Mutational analysis of a nanobody against a YCII-related protein

A phenylalanine at the end of a helix, next to a lysine and a glycine, is the most distinctive residue of the site considered here. It belongs to a YCII-related domain-containing protein from Nitrososphaerota, and the binder is a 122-residue nanobody. All structures and outcomes below are model predictions, and none comes from an experiment.

Target sequence: MPYFVVLLETIAGVEPTQNQRRSHLDHLASLKARGILFASGRFKDGSGGLYILEAKNIEEARSLAESDPYVKFGLRRCTVKEWDRVY

Starting nanobody: QVQLQESGGGLVQPGGSLRLSCSASGSISNFKVLGWYRQALGKQRELVANIASDGDTMYIDSVKGRFTISRDNAKNMVYLQMNSLKPEDTAVYFCNAYSYSIRRGPYEKLYWGQGTQVTVSS

A model of the two together, with the target as the first chain:
Amino acid sequence: MPYFVVLLETIAGVEPTQNQRRSHLDHLASLKARGILFASGRFKDGSGGLYILEAKNIEEARSLAESDPYVKFGLRRCTVKEWDRVY
Amino acid sequence: QVQLQESGGGLVQPGGSLRLSCSASGSISNFKVLGWYRQALGKQRELVANIASDGDTMYIDSVKGRFTISRDNAKNMVYLQMNSLKPEDTAVYFCNAYSYSIRRGPYEKLYWGQGTQVTVSS
Repeated sequence: MPYFVVLLETIAGVEPTQNQRRSHLDHLASLKARGILFASGRFKDGSGGLYILEAKNIEEARSLAESDPYVKFGLRRCTVKEWDRVY
Repeated sequence: QVQLQESGGGLVQPGGSLRLSCSASGSISNFKVLGWYRQALGKQRELVANIASDGDTMYIDSVKGRFTISRDNAKNMVYLQMNSLKPEDTAVYFCNAYSYSIRRGPYEKLYWGQGTQVTVSS
């Protein structure tokens, strides 16, 4: 199963509320329960975070990323890249 | 490229209502998110409400149940119905439109209106 990085970066002047952050965490918990969330974390410098998906192809990974409330509501800049996991 | 213009602000008593309108110079169906922000005197601009392209809405807690965001794609309009207004709702309200392509990396378009003043006072 291919791996995909979903990179989420902060947008100047745009801050998620606590309820929006909870909705994002619920999205991640749903992906984990489905066995397709490989890893997730925030950057220590506050610039954003990333999570890593197992998906069939890039189109599925993009669809999953776009269902994230952070992406859906324009609260983070989103980039999706296929990731060749070596270790 | 796209210009946003707010209207409908004004002076209103506590408990009153106002409807803000935001007119776009182009089609709003292309924007991922449309929203309303507000900035009170001496404070930073804060989110009030967003509406996504699928019609789902999100509100900050202080306005939930009192404010309703909506969109009319045919008329290129975004609305904010504000009910049960309180003095703490006094601010300049800004319409916002966000277009972003996840497929091309960080190519984004973020547009702001000029703002409309809402004053809630006895």

Residues are numbered sequentially along each chain, without an antibody numbering scheme. Initially, CDR1 and CDR2 gather around the target's F73 and K72, while CDR3 reaches a helix bearing E59, R62 and E66 and a strand running from R77 to V80. Mutations always belong to the nanobody, and the residues they contact to the target. Each mutant is compared with the parent, the best design up to that point.

(1) V33T+R103Y alters a CDR1 valine that touches F73 and a CDR3 arginine that forms a salt bridge with E59 while lying against the like-charged R62. Predicted affinity is essentially unchanged, and the parent stays. T33 still meets F73, Y103 rests on R62, and the nanobody's K32 and M58 gain contacts with K72 and L75, respectively. Relief of charge repulsion may offset the lost salt bridge.

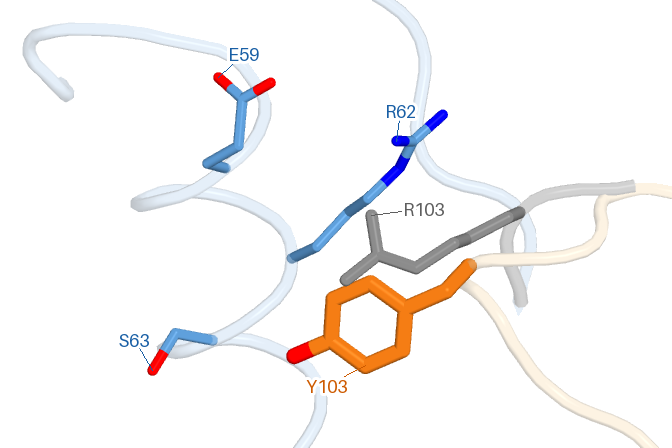
R103Y beside target E59, R62 and S63, with the old side chain gray, the new one orange and target residues blue. These views use one predicted model apiece and draw its polar contacts as dashes; the text goes by what most predictions agree on, which may be fewer bonds.

(2) In M58L+Y100W+E108D, the CDR2 methionine lies against Q20 and F73, the CDR3 tyrosine has no steady contact, and the CDR3 glutamate pairs with R77. The mutant is predicted to bind better and becomes the parent. L58 and D108 preserve their predecessors' contacts, while W100 reaches V71 and G74. A broad indole suits the backbone exposed at a glycine and is a plausible source of the gain, although the three mutations are not separated here.

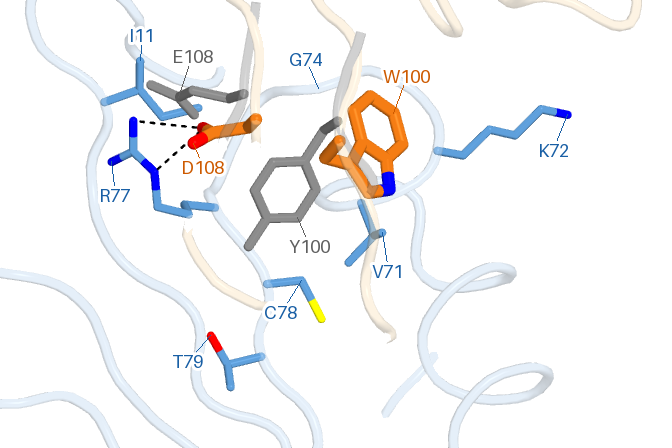
Y100W and E108D with target V71, G74, R77 and their neighbors.

(3) D54E+L58Y+Y98W enlarges three side chains: the CDR2 aspartate paired with K72, the leucine against Q20 and F73, and a CDR3 tyrosine lying on I11 and G74. Predicted affinity decreases sharply. The model cannot place this mutant reliably, so its contacts are unknown. Crowding around F73 and G74 is one possible cause.

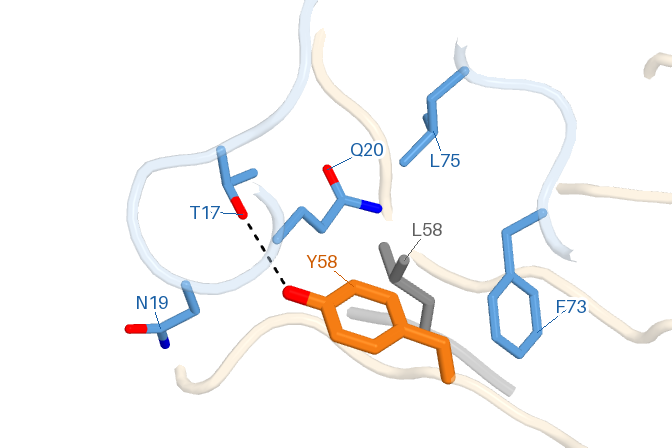
L58Y near target Q20, F73 and L75.

(4) A52W+L58S changes two CDR2 residues, an alanine tucked against K72 and F73 and the leucine that also borders F73. It falls far behind in the prediction, with no dependable binding mode. Tryptophan may not fit where a methyl group sat, and serine would remove much of the nonpolar cover on the target's ring.

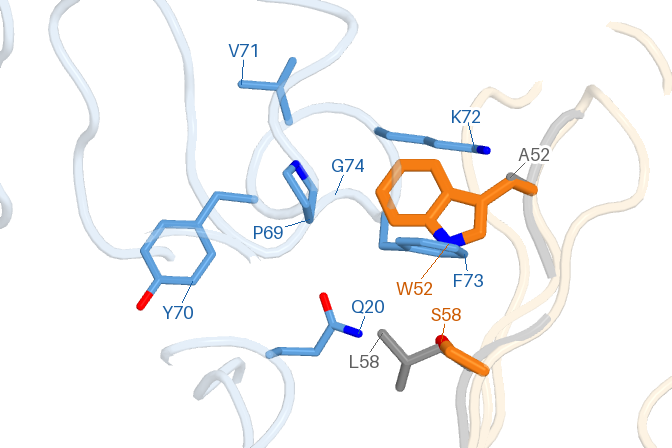
A52W and L58S, laid onto the parent's pose, near target Q20, K72 and F73.

(5) V33I+N50S replaces the valine on F73 and a CDR2 asparagine that hydrogen-bonds to the F73 backbone. The pair is predicted to diminish binding. I33 touches K72, F73 and G74, and S50 keeps the hydrogen bond and also meets F73, but the pose shifts. In CDR3, W100 trades G74 for R62, and I102 leaves E66 and C78. Local gains thus appear to be paid for elsewhere in the interface.

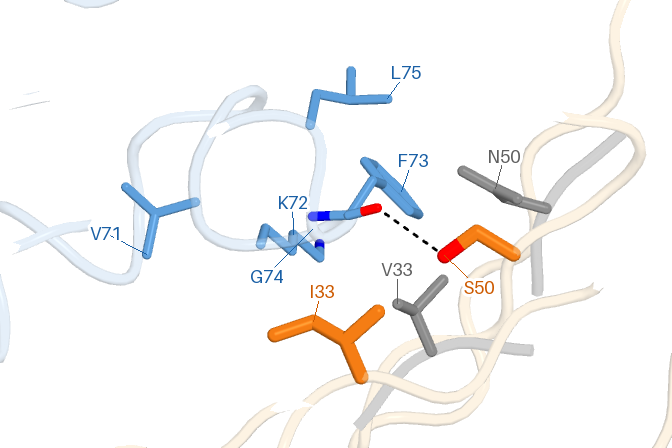
V33I and N50S beside target K72, F73 and G74.

(6) V33P+Y98G removes the valine that meets F73 and the aromatic ring over I11 and G74. The mutant underperforms in silico, and its position on the target is uncertain. Glycine offers no side chain to cover that surface, while proline could distort the CDR1 backbone, so either may contribute.

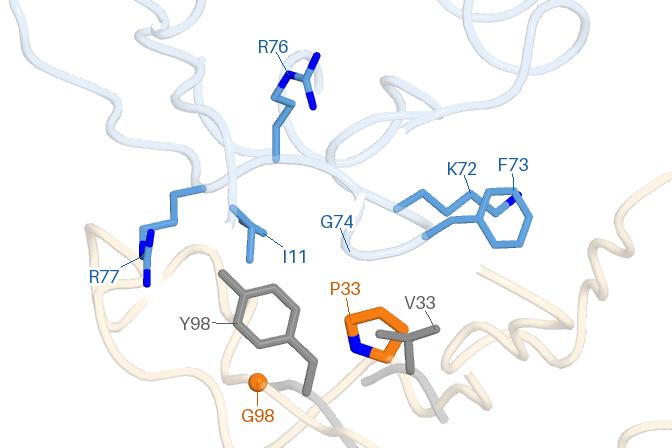
V33P and Y98G near target I11, F73 and G74.

(7) Both mutations of I102L+Y107D fall in CDR3, where the isoleucine touches R62, E66, C78 and V80 and the tyrosine has no lasting partner. Predicted affinity increases, and both are carried forward. L102 gives up V80, keeps the other contacts and adds a hydrogen bond to R62 through its backbone, while D107 stays clear of the target. Leucine branches farther from the backbone than isoleucine, which may help the loop settle between helix and strand.

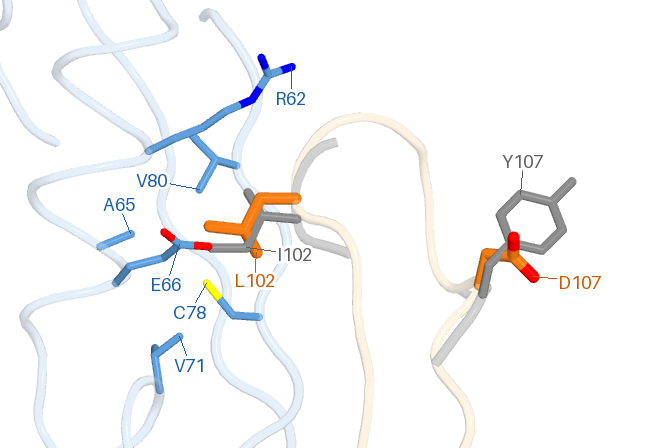
I102L and Y107D, with target R62, E66, C78 and V80.

(8) Y98S+L102V shortens the tyrosine on I11 and G74 and the leucine spanning R62, E66 and C78. This mutant is predicted to bind worse. S98 has no stable contact, and V102 retains R62, E66 and the hydrogen bond but no longer reaches C78. Reduced nonpolar burial at both positions is the likely explanation.

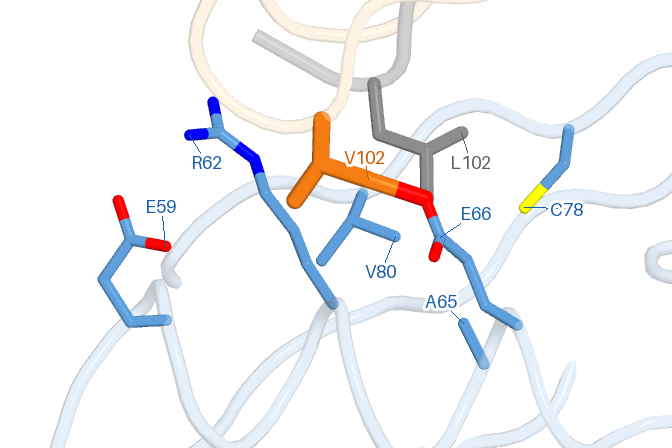
L102V among target R62, E66, C78 and V80.

(9) N50W+D54E+L102N alters the hydrogen-bond partner of the F73 backbone, the aspartate paired with K72, and the leucine between helix and strand. It underperforms by a wide margin in silico and yields no trustworthy complex. Tryptophan may be too bulky beside F73, and asparagine too polar for the leucine's place, but their effects cannot be separated from that of D54E.

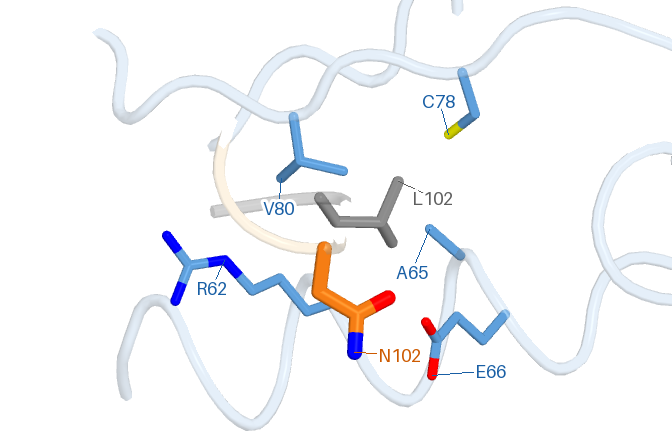
L102N, laid onto the parent's pose, near target R62, E66 and C78.

(10) L58V+R103I places beta-branched residues at the leucine contacting Q20 and F73 and at the arginine contacting E59 and R62. A large decrease in predicted affinity follows. V58 keeps the same partners, and I103 touches R62 without the salt bridge. Since mutant 1 loses that bridge at no net cost, the contacts do not readily explain the drop; shorter, branched side chains may simply fit less closely.

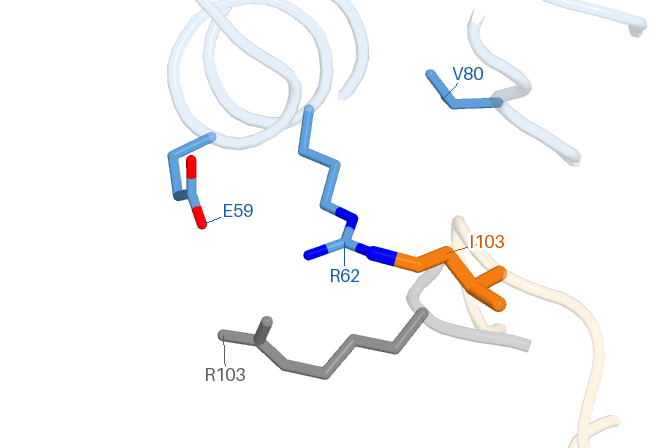
R103I with target E59, R62 and V80.

(11) A52D+L102N puts polar groups in place of the alanine against K72 and F73 and the leucine against R62, E66 and C78. The combination is predicted to diminish binding greatly, and no reliable pose emerges. Despite the nearby lysine, a carboxylate pressed against F73 would probably be costly to strip of water. L102N again appears only alongside other changes, so its share is unknown.

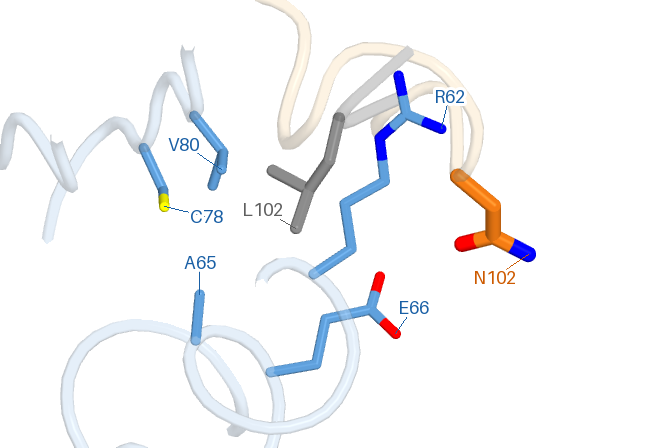
L102N superimposed on the parent's pose, with target R62, A65, E66 and C78.

(12) W100Y+L102I restores two starting residues, replacing the tryptophan on V71 and G74 and the leucine on R62, E66 and C78. It comes out behind in the prediction. Y100 touches V71 and C78 but not G74, while I102 exchanges C78 for V80 and lacks the backbone hydrogen bond. Because D108, L58 and D107 remain, the result suggests that W100, L102 or both contribute to the earlier gains.

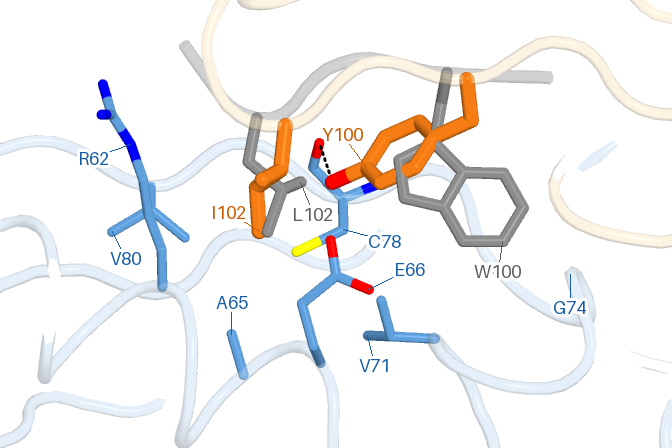
W100Y and L102I with target R62, V71, G74, C78 and V80.

(13) A52T+T57L modifies the CDR2 alanine against K72 and F73 and a threonine in the same loop that only grazes F73. The mutant outperforms the parent in silico and replaces it. T52 contacts F73 alone, L57 remains peripheral, and the nanobody's D54 loses its salt bridge with K72. The contacts offer no clear reason for the gain, although threonine may fill the space beside the ring more snugly.

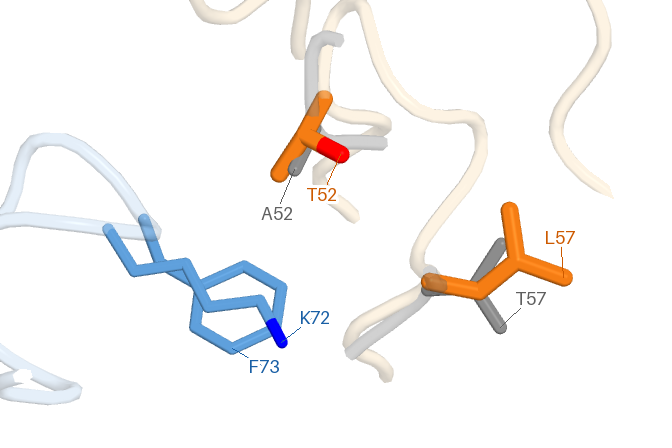
A52T and T57L beside target K72 and F73.

(14) L58M+R103L exchanges the leucine on Q20 and F73 and the arginine, which in this parent lies against R62 without pairing with E59. The mutant is predicted to bind far worse and cannot be positioned with confidence. Methionine occupies position 58 in the starting design, so suspicion falls mainly on R103L. Leucine may be poorly suited to this charged helix face.

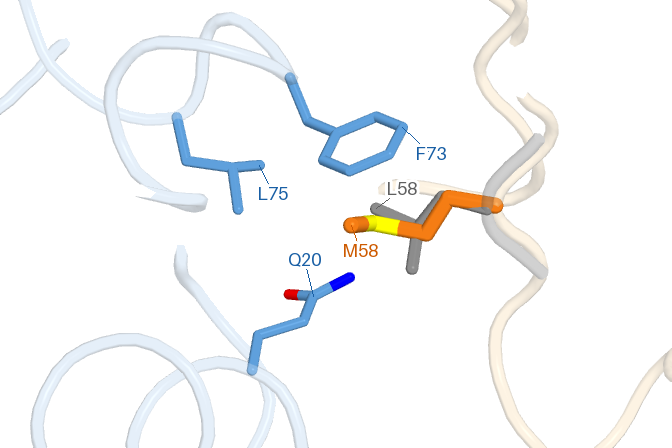
L58M near target Q20, F73 and L75.

(15) Y98W+R103K+D108L changes three CDR3 residues: the tyrosine on I11 and G74, the arginine beside R62 and the aspartate paired with R77. Predicted affinity decreases steeply. W98 keeps I11 but exchanges G74 for V14, K103 stays against R62 and adds a backbone hydrogen bond to it, and L108 touches I11 and R77. Leaving R77 without its acidic partner is a likely cost, as is the loss of contact between position 98 and G74.

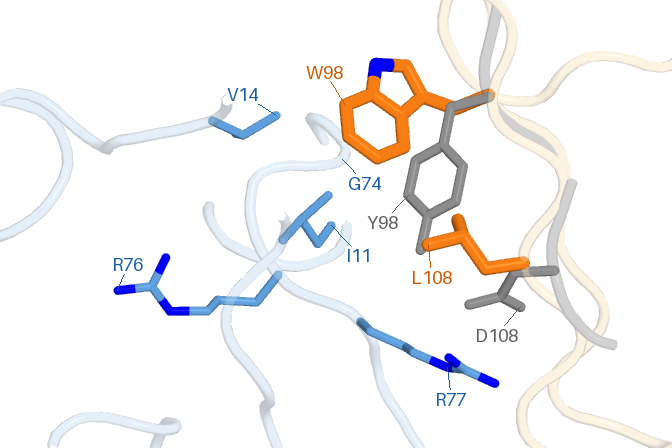
Y98W and D108L with target I11, V14, G74 and R77.

(16) L58Q+W100I substitutes the leucine bordering Q20 and F73 and the tryptophan covering V71 and G74. The prediction puts it far behind, with no credible docked arrangement. A polar amide and a smaller aliphatic group would plausibly weaken the nonpolar contacts on both sides of F73.

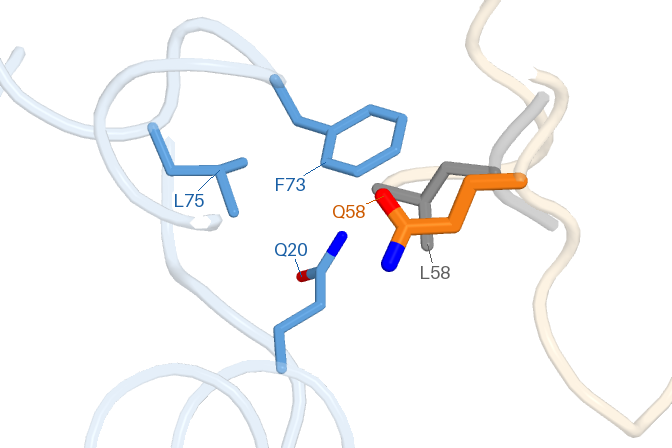
L58Q beside target Q20, F73 and L75.

(17) T52S+D56N takes a methyl group from the threonine on F73 and the charge from a CDR2 aspartate that touches F73 and forms a salt bridge with K72. These small changes are predicted to diminish binding severely. Both new residues still meet F73, but N56 loses K72 entirely. With D54 already disengaged in the parent, removal of the remaining acidic partner is the likeliest cause, though the missing methyl may also matter.

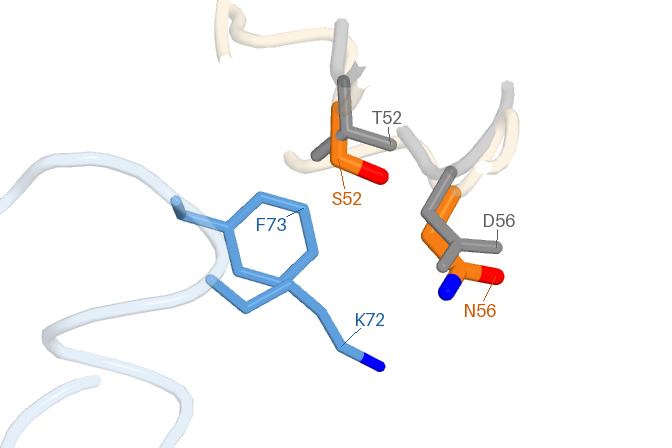
T52S and D56N with target K72 and F73.

(18) S101D+G105P replaces two CDR3 residues, neither of which holds a steady contact with the target. The pair is predicted to boost binding and is retained. P105 rests against T79 on the strand, whereas D101 has no consistent partner. Proline may both add nonpolar contact and stiffen the loop, but a contribution from the new charge cannot be excluded.

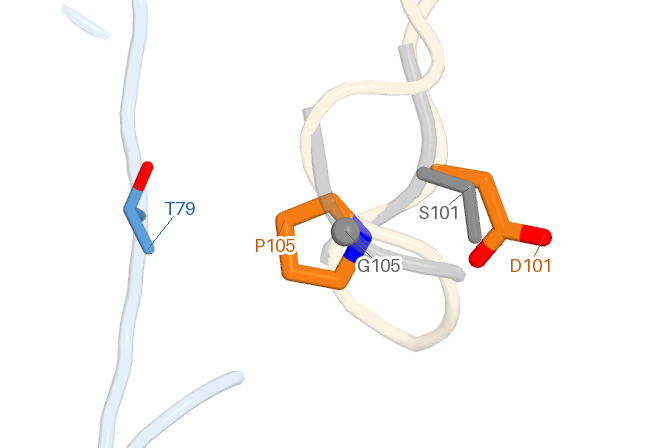
S101D and G105P, with target T79.

Mutant 18 is the best design overall. It carries A52T+T57L+M58L+Y100W+S101D+I102L+G105P+Y107D+E108D and is predicted to bind far better than the starting nanobody, with a confidently modelled interface.

Final nanobody: QVQLQESGGGLVQPGGSLRLSCSASGSISNFKVLGWYRQALGKQRELVANITSDGDLLYIDSVKGRFTISRDNAKNMVYLQMNSLKPEDTAVYFCNAYSWDLRRPPDDKLYWGQGTQVTVSS

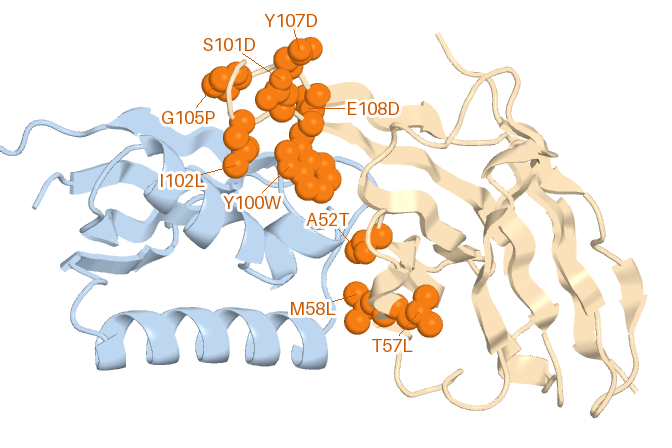
The final complex, with the target pale blue, the nanobody pale orange and side chains that differ from the start as orange spheres.

The predictions favor a binder that surrounds the target's F73 with modest, largely nonpolar side chains: valine at 33, threonine at 52 and leucine at 58, with N50 bonding to the backbone. In CDR3 they favor tyrosine at 98 over I11 and G74, tryptophan at 100 over V71 and G74, leucine at 102 among R62, E66 and C78, and proline at 105 against T79. Acidic residues at 56 and 108 answer the target's K72 and R77. The final model also shows K32 and W100 making polar contacts with E66, and the framework contributing Y37 and W112 against V14 and D61 against N19.

The same predictions argue against bulky additions at 50, 52 or 58, polar or shortened residues at 58 and 102, a small residue at 98, and loss of the charge at 56 or 108. At 103, arginine is retained and tyrosine appears tolerated, whereas isoleucine, leucine and lysine occur only in mutants that fall far behind. Since every mutant combines several mutations, these preferences are inferences from combinations and remain provisional for any single position.